# Minibinder mutations against S-adenosylmethionine decarboxylase proenzyme

The target is S-adenosylmethionine decarboxylase proenzyme from Pseudomonadota.

Target sequence: MSNTNTLILNPKIPAFTAAGHHLLIDLWTKQNLDNIDYIEKTLRKCVTACHATLLHIHVHHFSPHMGVSGVAVLAESHISVHTWPEQGYAAFDVFMCGNTQPQNAVKILKQAFTPTHCKIQEIQRSATIKN

Starting binder sequence: GGSAEDEQIQFEDFIEELQTLIFFYADEMDDDNFEKQKEKVAKEAIKELIKEYPGLGFSDEDFKSLAKFFADTMIAYRKVEKERRRARRAAANN

Backbone model:
Amino acid sequence: MSNTNTLILNPKIPAFTAAGHHLLIDLWTKQNLDNIDYIEKTLRKCVTACHATLLHIHVHHFSPHMGVSGVAVLAESHISVHTWPEQGYAAFDVFMCGNTQPQNAVKILKQAFTPTHCKIQEIQRSATIKN
Amino acid sequence: GGSAEDEQIQFEDFIEELQTLIFFYADEMDDDNFEKQKEKVAKEAIKELIKEYPGLGFSDEDFKSLAKFFADTMIAYRKVEKERRRARRAAANN
Repeated sequence: MSNTNTLILNPKIPAFTAAGHHLLIDLWTKQNLDNIDYIEKTLRKCVTACHATLLHIHVHHFSPHMGVSGVAVLAESHISVHTWPEQGYAAFDVFMCGNTQPQNAVKILKQAFTPTHCKIQEIQRSATIKN
Repeated sequence: GGSAEDEQIQFEDFIEELQTLIFFYADEMDDDNFEKQKEKVAKEAIKELIKEYPGLGFSDEDFKSLAKFFADTMIAYRKVEKERRRARRAAANN
């Protein structure tokens, strides 16, 4: 028998679950892509506008490349972000299920970043096991 | 180029696994075990998860912040679930 604090080395992959609505949002903008506090505040606005339940947010500069990465973990879903300030580019993933309004995140992000160009992909998803 | 796109794909995969592990451990433990083990579980889970994504380049400081995030998110999850269960019981008793 392994130790009493056994961590699942190969955690169970969830069974097929209810479908979700996934938005892949690419923004090109000149400013605020390296501003952790601004990005966190914007994600919080997205969560409220989408009628989702926020559990916790983590927004951070990951070394060695000084973009911002972040995640807002929601009760059933998440919003994630990764930025490349030197390229003026940000990628947001908005995945939401249930009685949420994920399209409202697009409005918030456009207001917050005033992008020169924005590309949005909309995907219907089911819970799938990633290899 | 392709490195930025590849990094985002790896990051999203990391986030999906992270969320899965957070919810699994938050649901699995009873109140006593959770209070005793939450920080240890968070550190061990993040340590193993980071090994699966070496391309993301997480530092020792990133490890510490992610472990704290893991524990804090488990706490938030359990609080929300307890409140939801209380609301369901109250509605059923009316």

Every structure and outcome here reflects a computed prediction of the interface, and none comes from an experiment.

## K40->R

Binder K40, in helix 2 of the starting design, has no consistent contact with the target. In the K40->R mutant, the predicted bond with the target is about as strong as in the parent. The arginine only grazes target L7. Exchanging two positive residues at such a peripheral site probably changes little, and the starting design remains the parent.

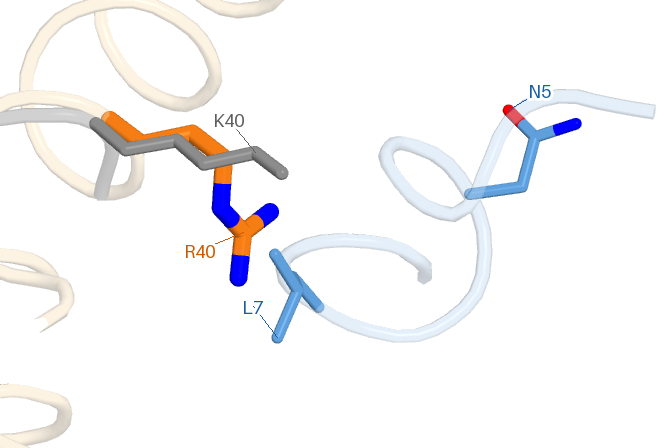
K40->R near target N5 and L7, with the old side chain in gray, the new one in orange and target residues in blue. Each close-up shows one of several predicted models, with close polar atoms joined by dashes; the text goes by what most predictions agree on, which may be fewer bonds.

## R84->L

Binder R84, in helix 3, hydrogen bonds to target T53 and forms a salt bridge with target E76, both loop residues. With R84->L, predicted binding deteriorates relative to the parent. Leucine finds no lasting partner, and binder Q19 also stops packing against target S77. The likely cause is that a shorter, nonpolar side chain can replace neither of arginine's polar interactions. R84 stays.

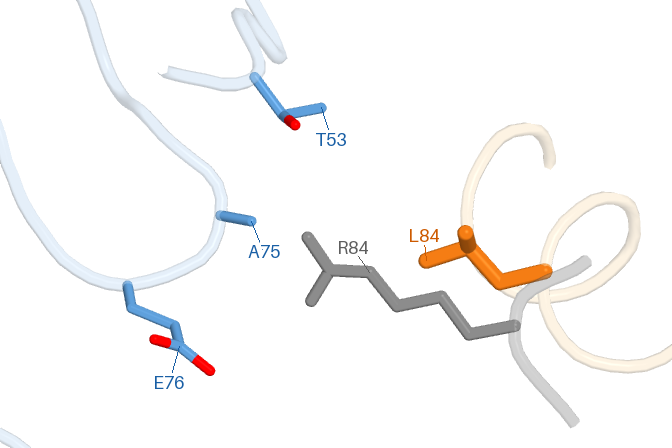
R84->L with target T53, A75 and E76.

## R84->E

This mutation reverses the charge of the same binder arginine, the partner of target T53 and E76. The calculations indicate that R84->E disfavors complex formation. Glutamate makes no stable contact, and the packing between binder Q19 and target S77 is again lost. An acid is a poor match for target E76, but since neutral leucine also fares worse, the loss of arginine's interactions is the simpler explanation. The parent is unchanged.

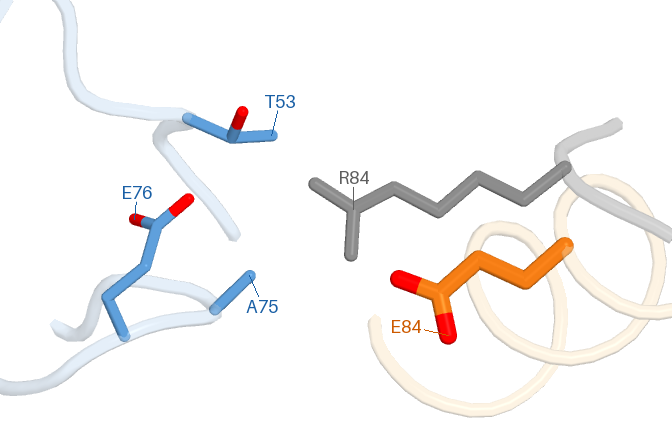
R84->E with target T53, A75 and E76.

## A4->M

Binder A4, near the start of helix 1, rests against the strand residue W84 of the target. A4->M helps binding in the model. Methionine keeps the contact with target W84 and extends to Q87 and Y89, while binder F24 picks up target I13. A long, flexible, hydrophobic side chain probably covers this largely aromatic patch better than a methyl group can. This mutant becomes the parent.

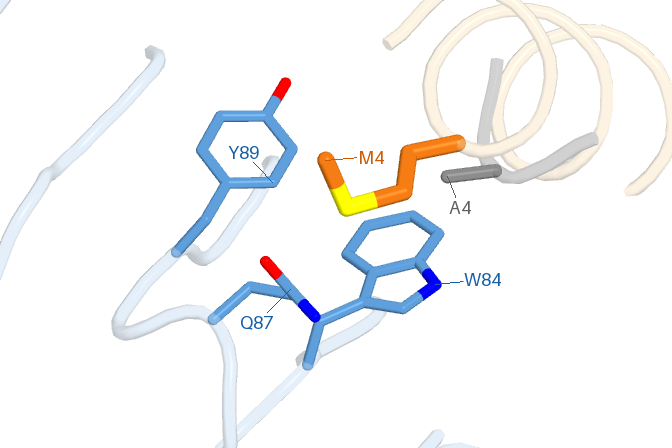
A4->M with target W84, Q87 and Y89.

## Q19->V

Binder Q19, in helix 1, packs against target V73 and hydrogen bonds to target H78 and the backbone of S77. The predicted interface of Q19->V is likely better than the parent's. Valine gives up both hydrogen bonds and packs against target V73 and H78, and binder I15 gains a contact with target S80. Polar groups must shed water to enter an interface, so the glutamine's bonds may have been worth less than compact hydrophobic packing. The new parent carries M4 and V19.

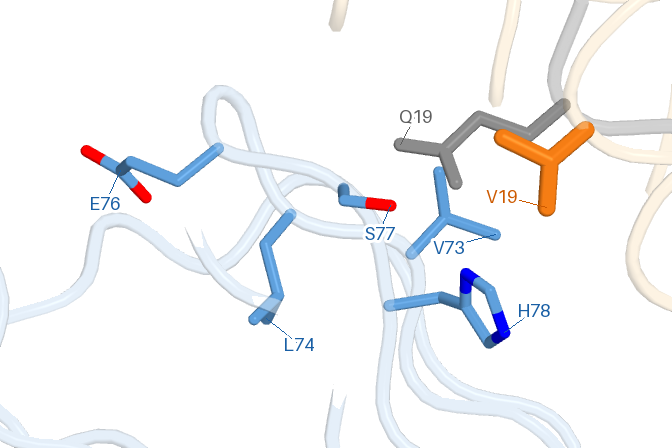
Q19->V with target V73, L74, E76, S77 and H78.

## G57->E

Binder G57 lies in the loop before helix 3 and just brushes target S63. Carrying G57->E, the binder forms a predicted interaction that is far weaker than the parent's. The glutamate makes only a marginal contact with target P64. Next door, binder F58 loses its packing against target F62, and farther away binder E7 loses target H82 and W84. Glycine allows backbone angles that other residues resist, so the mutation may distort the loop and unsettle how the binder sits. G57 is retained.

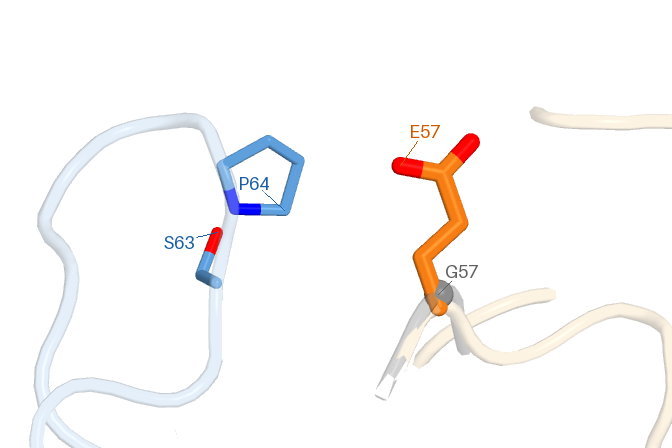
G57->E with target S63 and P64.

## F69->L

Binder F69, in helix 3, lies across the target's strands, touching H56, I57, H58, V71 and V73. In the F69->L mutant, the modelled bond with the target is weaker than in the parent. Leucine reaches only target H56 and H58, and the hydrogen bond from binder S65 to target H58 disappears. Although still hydrophobic, leucine seems too small to span the surface that the flat ring covers. The parent keeps F69.

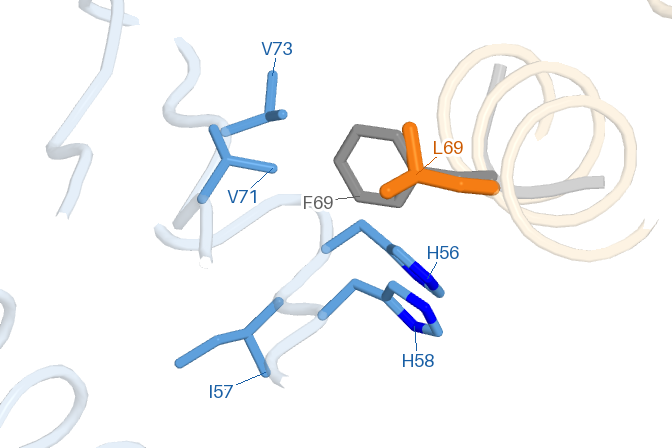
F69->L with target H56, I57, H58, V71 and V73.

## E7->M

In the current parent, binder E7 in helix 1 hydrogen bonds to target H82 and packs against target W84. For E7->M, predicted binding deteriorates. Methionine holds neither contact, and binder Y25 loses its interactions with target L7 and I8. The site appears to need a good hydrogen bond partner for the histidine, even though methionine suits binder position 4, one helical turn away. The mutation is dropped.

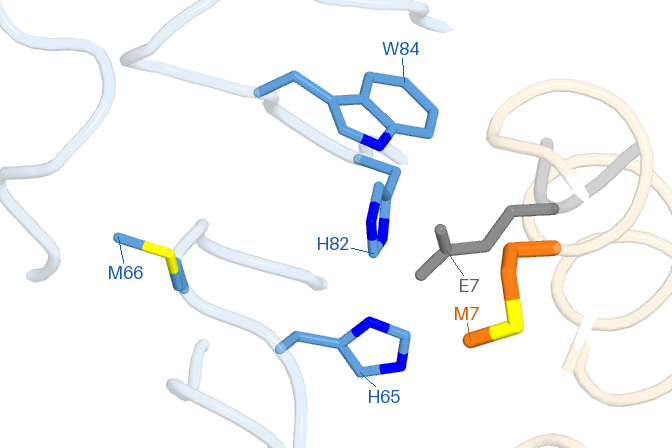
E7->M with target H65, M66, H82 and W84.

## F69->A

Here the binder's F69 ring, which contacts target H56, I57, H58, V71 and V73, is cut back to a methyl group. The calculations indicate that F69->A disfavors formation of the complex. Alanine touches only target H58. Both alanine and leucine let go of target I57, V71 and V73, which suggests that reaching these hydrophobic residues is a large part of what phenylalanine contributes. F69 stays.

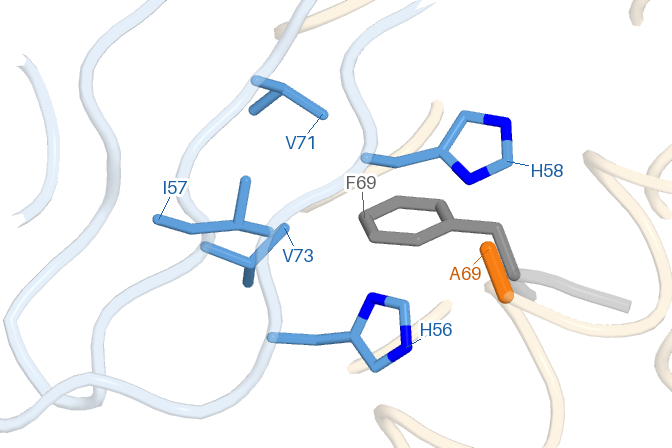
F69->A with target H56, I57, H58, V71 and V73.

## Y25->D

Binder Y25, in helix 1, packs against L7 and I8 near the target's N terminus and hydrogen bonds to the backbone of I8. Y25->D hurts binding in the model. Aspartate keeps no regular contact with the target. It is probably too short to reach that backbone, and its charge is ill suited to two aliphatic side chains. The parent retains Y25.

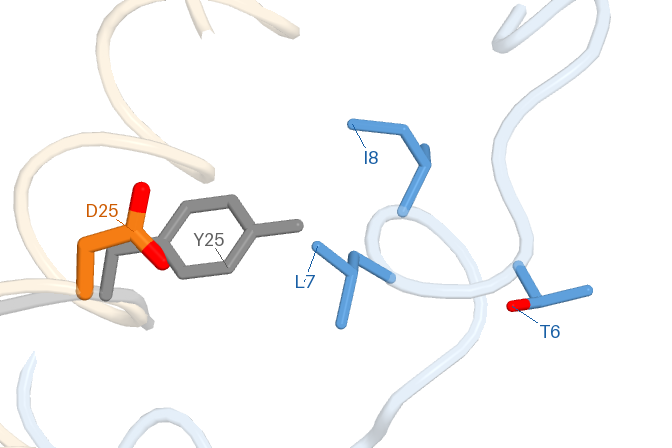
Y25->D with target T6, L7 and I8.

## E12->R

Binder E12, in helix 1, places its negative charge close to another, that of the target strand residue D93. The predicted interface of E12->R is likely better than that of the parent. Arginine packs against target D93 and forms a salt bridge with it. Turning a repulsion into an attraction is the probable reason, although this mutant cannot separate the benefit of removing the acid from that of adding the base. R12 joins M4 and V19 in the new parent.

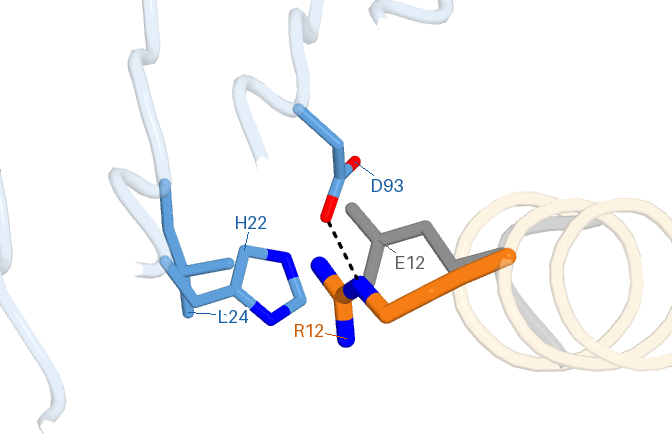
E12->R with target H22, L24 and D93.

## G55->K

Binder G55 sits in the loop before helix 3, without any persistent target contact. Carrying G55->K, the binder forms a predicted interaction that roughly matches the parent's. The lysine finds no partner on the target either. This position apparently has room for a side chain but nothing to gain from this one, and the mutation is not carried forward.

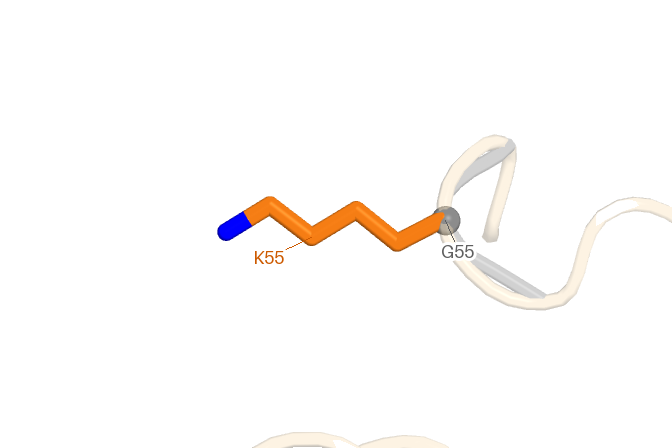
G55->K, with no target residue near enough to be drawn.

## E17->Q

Binder E17, in helix 1, does not reliably touch the target. In the E17->Q mutant, the computed bond with the target is about as strong as in the parent. Glutamine packs against target P11, a loop residue. Neither this added contact nor the loss of charge seems to count for much, so the parent keeps E17.

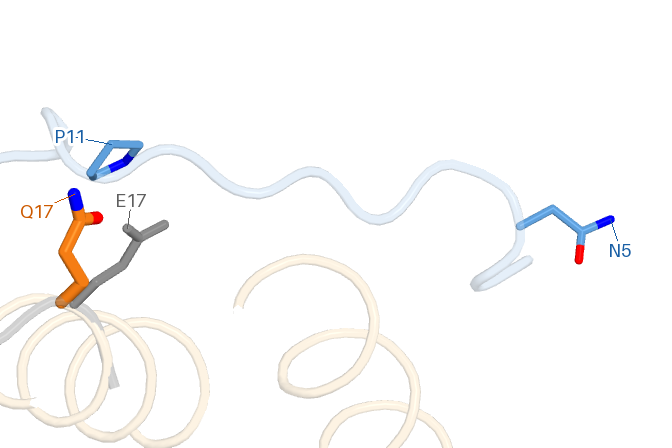
E17->Q with target N5 and P11.

## G57->V

In this parent, the binder's loop residue G57 lightly touches target S63 and P64. With G57->V, predicted binding deteriorates. Valine skims target F62, S63 and P64, while binder Q8 gains target W84 and binder F11 gains target V81. These contacts do not explain the decline. Since both a charged and a hydrophobic replacement fare worse, the loop may depend on glycine's small size or backbone freedom. G57 stays.

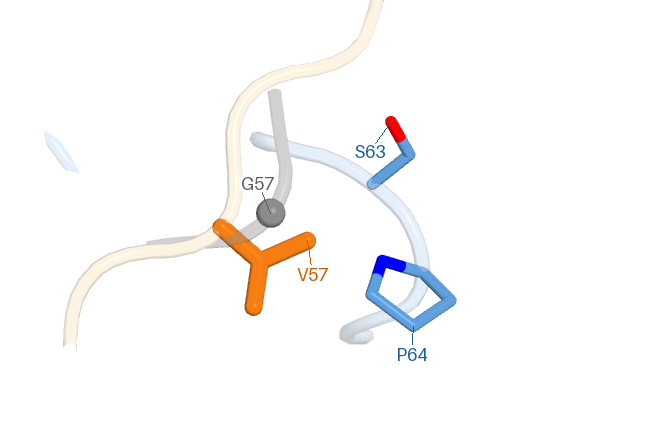
G57->V with target S63 and P64.

## F24->Y

Binder F24, in helix 1, touches the target in some earlier models but has no firm contact in this parent. The calculations indicate that F24->Y is roughly neutral toward complex formation. Tyrosine is equally unengaged, so its added hydroxyl presumably has nothing on the target to bond with. The parent is unchanged.

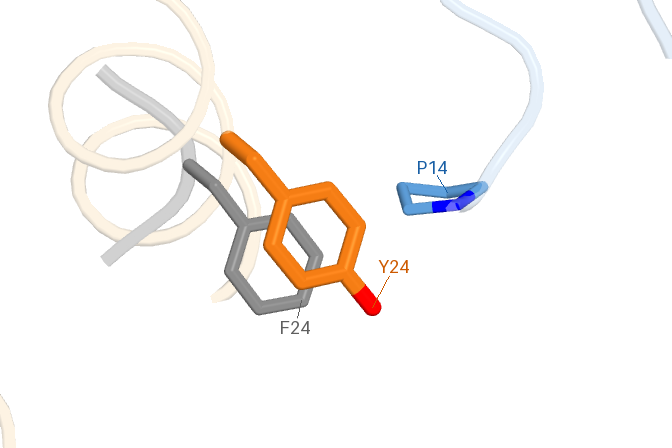
F24->Y with target P14.

## I15->Y

Binder I15, in helix 1, packs against the target strand residues V71, H78 and S80. In the model, I15->Y neither clearly helps nor hurts binding. Tyrosine hydrogen bonds to target S69 and the backbone of G70, and packs against target G70, V71 and S80.

The binder also shifts on the target. Its M4 gains target Y89, its Q8 bonds to target D26, and its E7 trades contacts with target H65 and H82 for a hydrogen bond to W84. The larger ring seems to be accommodated by a rearrangement whose gains and losses cancel. The parent keeps I15.

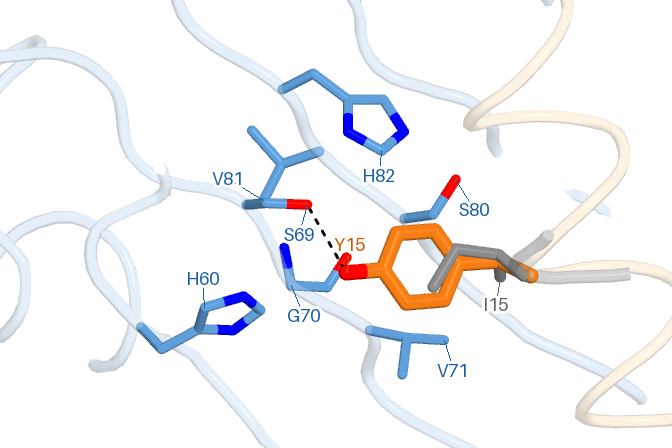
I15->Y with target H60, S69, G70, V71, S80, V81 and H82.

## Q8->M

Binder Q8, in helix 1, packs against target A91 and hydrogen bonds to target D93. The predicted interface of Q8->M is likely about equal to the parent's. Methionine gives up the hydrogen bond and packs against target W84, Y89 and A91, and binder M4 also gains target Y89. The extra hydrophobic contact plausibly offsets the lost polar one. Q8 stays.

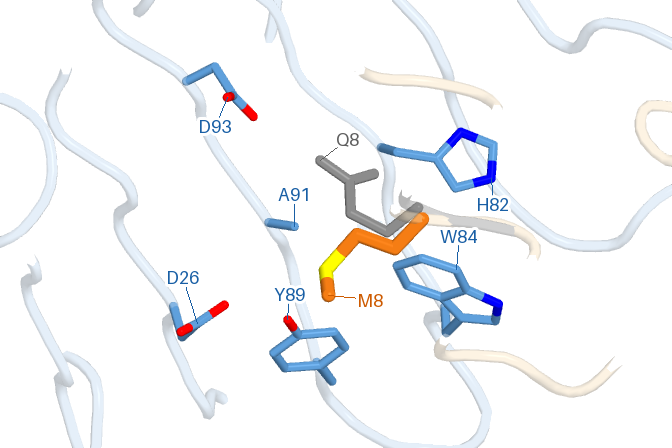
Q8->M with target D26, H82, W84, Y89, A91 and D93.

## Y77->I

Binder Y77, in helix 3, packs against the target strand residue L55. Carrying Y77->I, the binder forms a predicted interaction that is far weaker than the parent's. Isoleucine hardly reaches target L55, and binder E7 loses its packing against target H82. A shorter, beta-branched side chain probably cannot fill the space of the ring. The contacts only partly explain so large a drop, and tyrosine may also support the binder's own fold. The mutation is not kept.

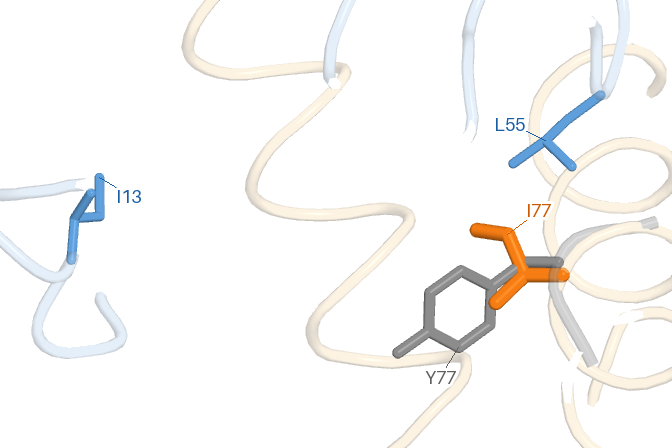
Y77->I with target I13 and L55.

## The final design

The best design carries A4->M, Q19->V and E12->R, all in helix 1. It is predicted to bind far better than the starting design, and its modelled interface is confident.

Final binder sequence: GGSMEDEQIQFRDFIEELVTLIFFYADEMDDDNFEKQKEKVAKEAIKELIKEYPGLGFSDEDFKSLAKFFADTMIAYRKVEKERRRARRAAANN

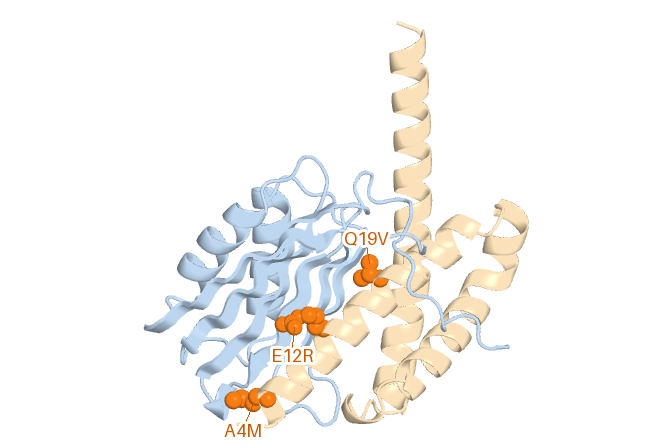
The whole final complex, with the target in pale blue, the binder in pale orange and the side chains that differ from the start as orange spheres.

## What this target wants from a binder

The predictions favor two helices laid against the target's strands. Along binder helix 1, they favor a long hydrophobic residue at position 4 against target W84, and a compact hydrophobic one at 19 against target V73 and H78. The preferred charged residues are glutamate at 7, bonding to target H65 and H82, and arginine at 12, facing target D93. Binder positions 8 and 15 are more forgiving, accepting methionine and tyrosine respectively. Tyrosine is favored over aspartate at 25, although its contacts with the target's N-terminal segment do not persist in the final model.

Along binder helix 3, the predictions favor phenylalanine at 69, spanning target H56 to H58, V71 and V73, tyrosine at 77 on target L55, and arginine at 84 beside target E76. Binder F11, E16, F23 and F58 also contact the target in the final model, but no mutant tests their importance.

The changes to avoid, according to the predictions, are shrinking the binder's aromatic residues at 69 and 77, removing its polar partners at 7 and 84, placing an acid at 12 next to target D93, and replacing its loop glycine at 57. The mutations tried at the peripheral binder positions 17, 24, 40 and 55 make little predicted difference.